# Nanobody substitutions against an integrase DNA-binding domain-containing protein

The target was an integrase DNA-binding domain-containing protein from Alphaproteobacteria.

Target sequence, possibly one domain of the protein: MSLTTLKVRHAKPGRHADAHGLYLHVRESGARSWVLRIQHRGSRRDFGLGPVHEVSLAETRALAAELRKQVRTGLEPQRERPGRRRSAPTFESVARDC

Starting nanobody, numbered sequentially along the chain: QVQLVESGGGLVQPRGSLRLSCAASGFTSSILSVSWYRQAPGKEREMVSTIILMLDITNYSDSVKGRFTISRDNAKNTVYLHMNSLKPEDTAVYYCNAETLRSSPWGQGTQVTVSS

None of these nanobodies was made or assayed; all structures and effects on binding are predictions.

## CDR1 and the neighboring CDR2

Trial 1 combined I31T and S33F in CDR1 with I52F in CDR2, and the predicted effect was negative against the starting design, the first baseline. Binder I31 had rested against target F91, and I52 against target helix residues E66 and L67, while S33 had no consistent partner. The variant could not be placed reliably, so its contacts offered no explanation.

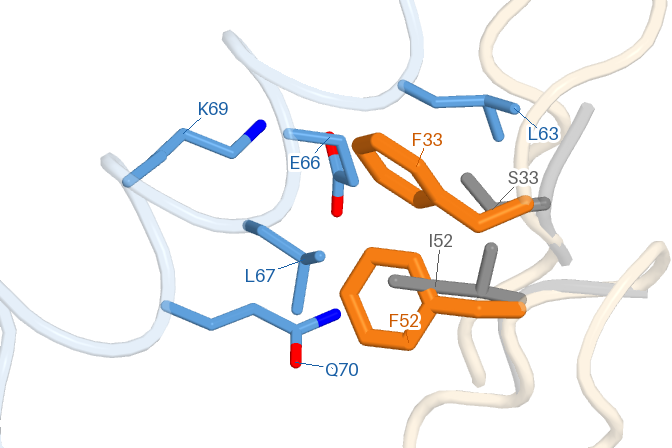
I52F and S33F near target L63, E66, L67 and Q70, with the variant overlaid on the baseline pose (old side chains gray, new ones orange, target residues blue). The close-ups each come from a single predicted structure, whose polar contacts are dashed; the text goes by what most predictions agree on, which may be fewer bonds.

Trial 2 made S29Y and L32Q in CDR1, with a strongly negative predicted effect. Binder S29 had touched target S93, and L32 had grazed target A62 and L63. Tyrosine added bulk and glutamine brought polarity near a nonpolar patch, but with the binding position uncertain, neither could be singled out.

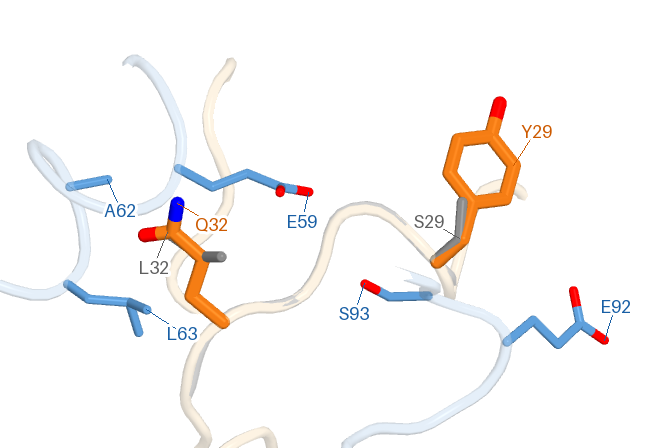
S29Y and L32Q overlaid on the baseline pose, with target E59, A62, L63, E92 and S93.

Trial 3 changed only CDR2, through I57L. The predicted effect was positive, and this variant became the baseline. Isoleucine had lain along target loop residues P77, Q78 and R79, whereas leucine kept only P77. Elsewhere, binder S33 gained packing and a hydrogen bond with target E66, and binder T50 met target Q70. Leucine branches farther from the backbone than isoleucine, which may have let the nanobody settle better against the helix.

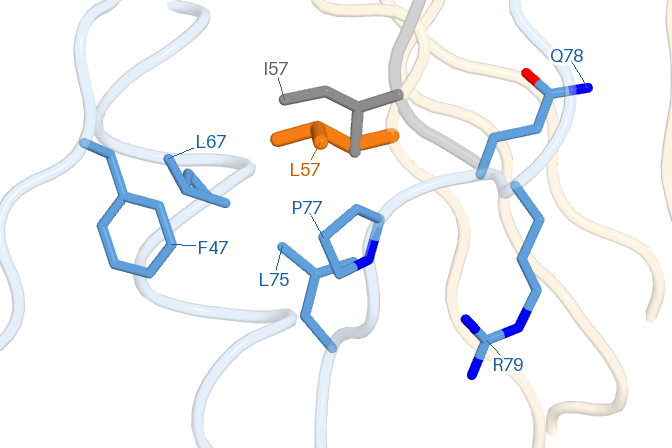
I57L among target F47, L67, L75, P77, Q78 and R79.

For trial 4, which introduced I52V, L55E and L57R in CDR2, the predicted effect was strongly negative. Binder I52, L55 and L57 had contacted target L67, L49 and P77, respectively, all nonpolar partners. No dependable binding arrangement emerged. Shortening one hydrophobic side chain and charging the others may have been costly, since charged groups resist leaving water for such a surface.

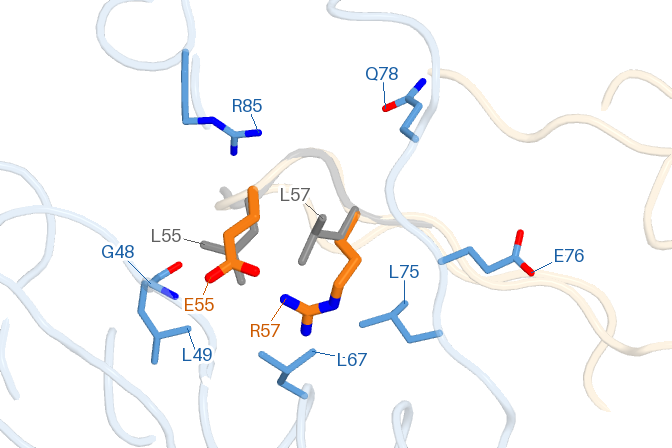
L57R and L55E overlaid on the baseline pose, with target G48, L49, L67, L75, E76, Q78 and R85.

Trial 5 paired S29Q in CDR1 with I52T in CDR2 and had a negative predicted effect. Binder Q29 made firmer contact with target S93 than serine had. However, T52 only brushed target L63, L67 and Q70, where isoleucine had sat against E66 and L67. Binder S33 also lost target E66, and binder L57 lost target P77. The smaller, more polar threonine probably covered the helix poorly, although its effect was not isolated.

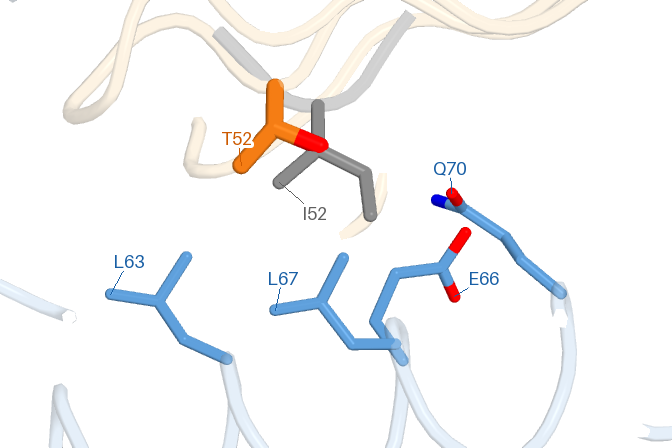
I52T beside target L63, E66, L67 and Q70.

In trial 6, S29R and L32K in CDR1 accompanied M54F in CDR2. Their predicted effect was strongly negative. In the baseline, binder S29 lay lightly near target S93, and L32 met target A62 and L63. Binder M54 touched target V55, L63 and T90 and shared a backbone hydrogen bond with target P89. Added charge or a rigid ring might have disturbed this region, but the variant's placement was too uncertain to tell.

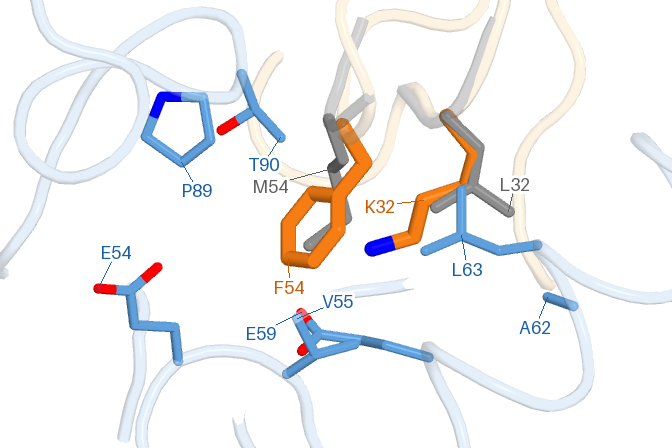
M54F and L32K overlaid on the baseline pose, with target E54, V55, E59, A62, L63, P89 and T90.

## CDR2 between the target's helix and loop

Trial 7 introduced T50W and D56K in CDR2, and the predicted effect was strongly negative. Binder T50 had rested against target Q70, while D56 only skimmed target Q78 and E80. Tryptophan demanded much more room and lysine reversed a charge. The variant had no reliable pose, leaving the cause unresolved.

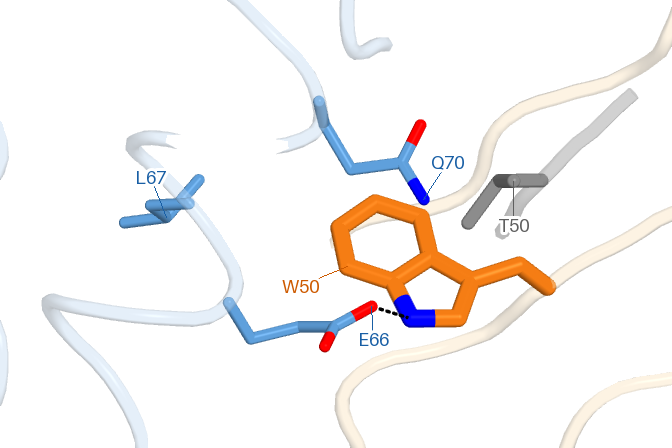
T50W with target E66, L67 and Q70.

The CDR2 substitutions T58I and N59F, in trial 8, had a strongly positive predicted effect and were carried forward. Binder T58 had hydrogen-bonded to the backbone of target Q78; I58 bonded to it through its own backbone and also leaned against target E80. Binder N59 had hydrogen-bonded to target Q70 and touched L75, whereas F59 spread across target L67, Q70, V71, L75, E76 and P77. Broader packing may have outweighed the loss of that bond and of the one between binder S33 and target E66. The gain could not be divided between the substitutions.

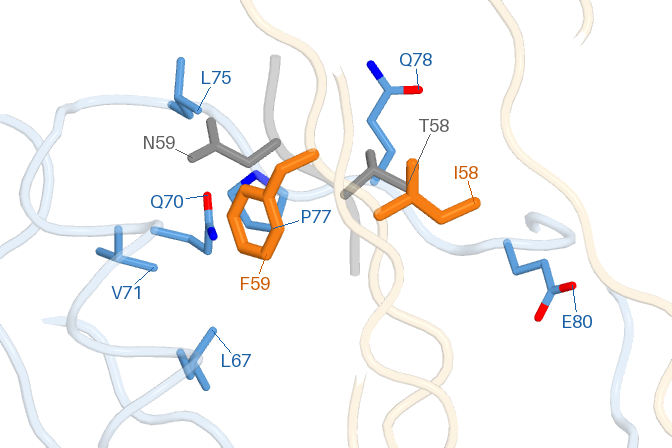
N59F and T58I with target L67, Q70, V71, L75, P77, Q78 and E80.

Trial 9 made L57T and F59E in CDR2, for a strongly negative predicted effect. In the new baseline, binder L57 reached target F47, L67 and R79, next to the patch covered by binder F59. The variant could not be positioned with confidence. Putting a small polar residue and a charge on this largely hydrophobic surface was a plausible cause.

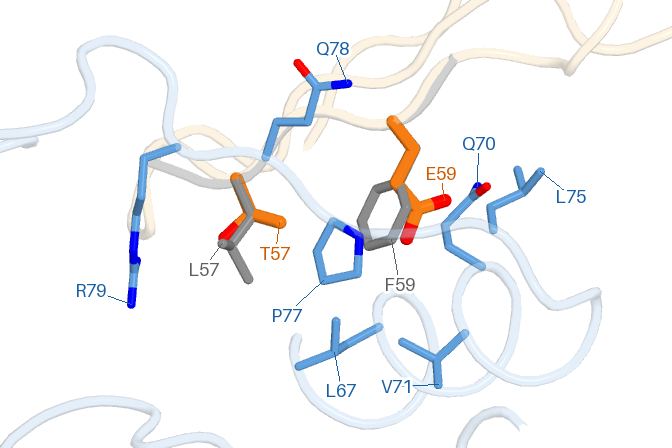
F59E and L57T overlaid on the baseline pose, with target L67, Q70, V71, L75, P77, Q78 and R79.

Trial 10 joined T28I in CDR1 to L57W in CDR2. Here the predicted effect was strongly negative. Binder I28 touched target F91 just as threonine had, and W57 kept target F47 and R79 while exchanging L67 for P77. Elsewhere, binder L32 and S33 lost target L63 and E66, and the backbone of binder L55 lost a hydrogen bond to target R79. The large ring may have displaced its neighbors, suggesting that position 57 needed a particular shape as well as hydrophobicity.

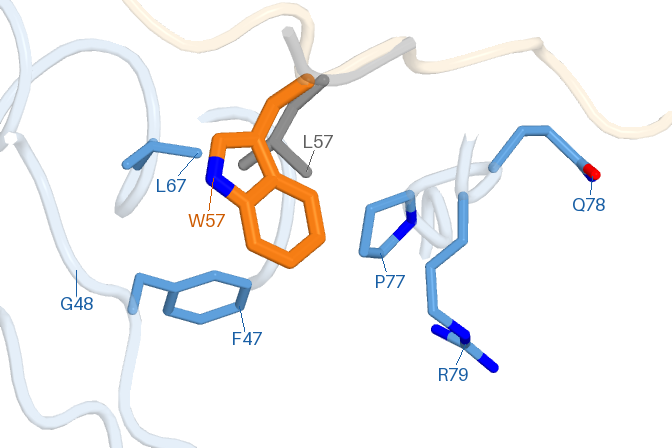
L57W among target F47, G48, L67, P77, Q78 and R79.

A strongly negative predicted effect followed L53P and F59N, the CDR2 substitutions of trial 11. Binder L53 had lain against target F91, but proline only grazed target S87 and P89. Binder N59 recovered its hydrogen bond to target Q70 and kept L75, giving up the ring's wider coverage. Framework N74 also lost target F91, and binder I52 lost target L67. Proline restricts the backbone and may have distorted CDR2, though this trial could not separate the two changes.

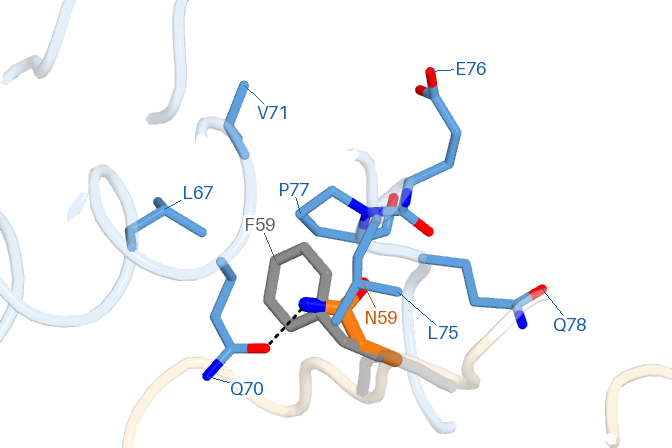
F59N with target L67, Q70, V71, L75, E76, P77 and Q78.

## The helix face and the target's strand

Trial 12 combined S33W in CDR1 with D56E in CDR2. The predicted effect was positive, and both entered the baseline. Binder S33 had touched only target E66, whereas W33 extended over A62, L63 and E66. Binder E56, like aspartate, shared a backbone hydrogen bond with target E80 and remained close to its like charge. Binder L32 shifted from target L63 to E59, and binder T50 and I52 lost target Q70 and E66, respectively. Wider helix coverage was a plausible benefit, but phenylalanine at 33 had been part of a negative trial, so an aromatic ring alone was no guarantee.

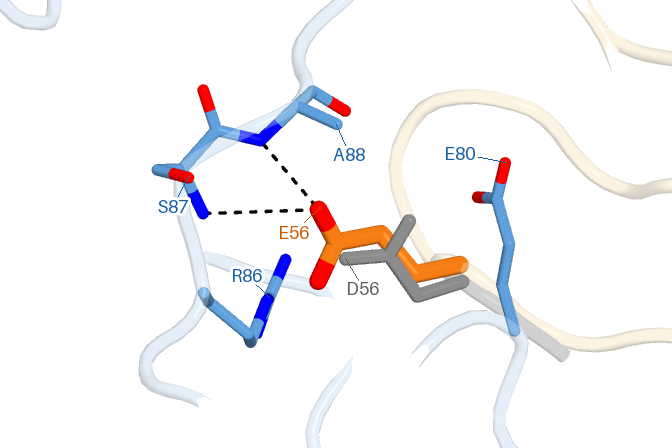
D56E with target E80, R86, S87 and A88.

With L53E and L55F in CDR2, trial 13 gave a strongly negative predicted effect. Binder F55 retained leucine's contact with target strand residue L49 and added L63 and L67. Binder E53, however, had no lasting partner, and target F91 lost binder T28 and I31 along with L53. As in trial 11, replacing L53 coincided with a thinner cluster around F91, suggesting that this leucine helped hold it together.

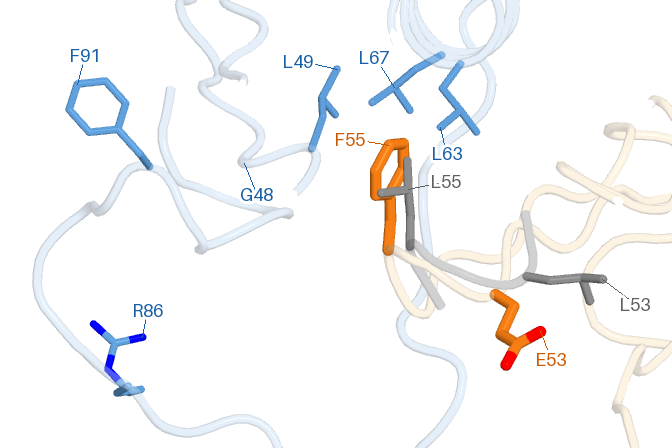
L55F and L53E with target G48, L49, L63, L67, R86 and F91.

Trial 14 brought together M54K, L55Q and F59N in CDR2; the predicted effect was positive, making this the baseline. Binder K54 gave up methionine's contacts with target V55, L63 and R86 but kept T90. It hydrogen-bonded to the backbone of target E54 and paired its own backbone with that of target P89. Binder Q55 kept leucine's contact with target L49, added a hydrogen bond to that residue's backbone, and reached L63. Binder N59 again traded broad coverage for a bond to target Q70, while binder E56 no longer lay close to the charge of target E80.

Lysine and glutamine may have fitted because their carbon chains could pack while their polar tips found backbone partners. Since F59N also appeared in trial 11, its effect could not be judged apart from its companions.

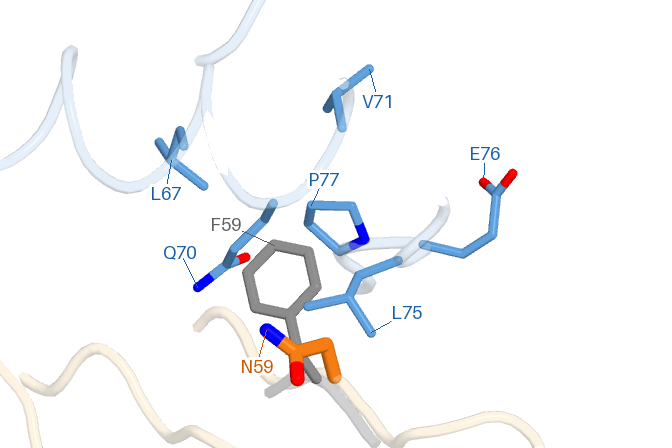
F59N beside target L67, Q70, V71, L75, E76 and P77.

## CDR3 and the target helix

Trial 15 paired I51Y in CDR2 with L101K in CDR3, and its predicted effect was strongly negative. Binder Y51 hydrogen-bonded to target E80, which isoleucine had hardly touched, but framework R72 lost its salt bridge to that same glutamate. Binder L101 had rested on target A58 and E59, whereas K101 found no stable partner despite the acidic residue there. Tyrosine may have competed with R72 while lysine gave up useful packing.

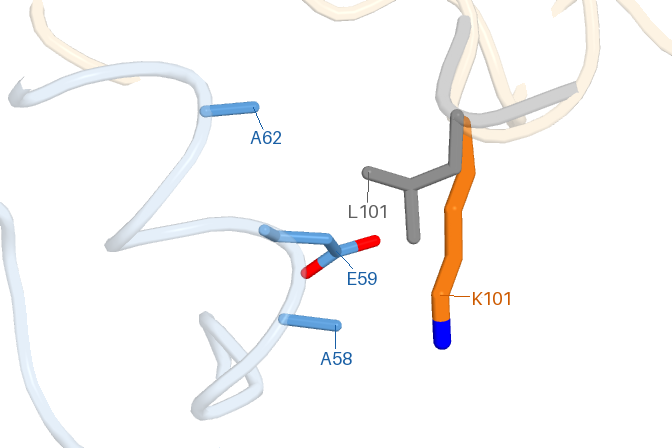
L101K with target A58, E59 and A62.

In trial 16, E56D in CDR2 and L101W in CDR3 produced a strongly negative predicted effect. Binder E56 had formed a salt bridge with target R79 and a backbone hydrogen bond with E80; D56 held neither. Binder W101 left target A58 and E59 for L49, G50, P51 and V55, and the nanobody adopted a different pose. Aspartate had been compatible with the earlier pose, so tryptophan may have driven the move, although it was not tried alone.

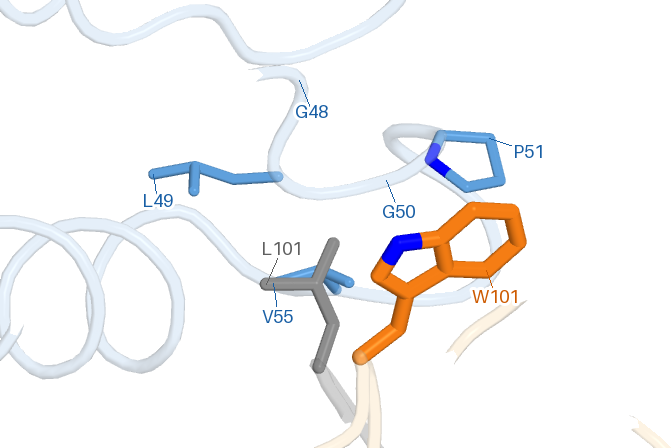
L101W with target G48, L49, G50, P51 and V55, the old binder overlaid on the new pose.

## The interface as a whole

The best design came from trial 14 and carried S33W, M54K, L55Q, D56E, I57L and T58I, with position 59 back to asparagine. Its predicted binding was far better than that of the starting nanobody, and its interface was modelled with confidence.

Final sequence: QVQLVESGGGLVQPRGSLRLSCAASGFTSSILWVSWYRQAPGKEREMVSTIILKQELINYSDSVKGRFTISRDNAKNTVYLHMNSLKPEDTAVYYCNAETLRSSPWGQGTQVTVSS

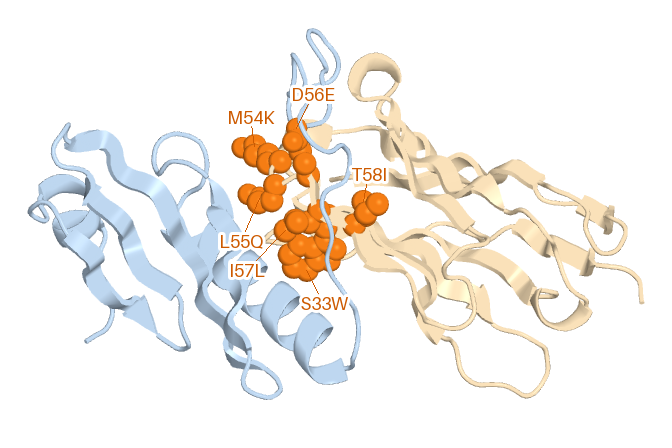
The whole final complex, with the target pale blue, the binder pale orange and side chains that differ from the start as orange spheres.

The predictions favored an interface carried mainly by CDR2. Target F91 was best enclosed by binder L53 together with T28, I31 and framework N74, N77 and V79. The target helix suited tryptophan at binder position 33 over A62, L63 and E66, isoleucine at 52 against L67, and leucines at 32 and 101 near E59. Leucine at 57, finally lodged against target F47 and L67, was the only substitution shown to help on its own.

Polar side chains were favored where they had partners: binder K54 and Q55 with the backbones of target E54 and L49, and binder E56 and R72 with target R79 and E80. Isoleucine suited binder position 58 along target Q78 and E80, while 59 accommodated either phenylalanine for coverage or asparagine for a bond to target Q70.

The predictions disfavored designs that replaced binder L32, I52, L53 or L101, put tryptophan at 50 or 57, arginine or threonine at 57, or glutamate at 55 or 59. These warnings all came from combined substitutions, so they are less certain for any one residue.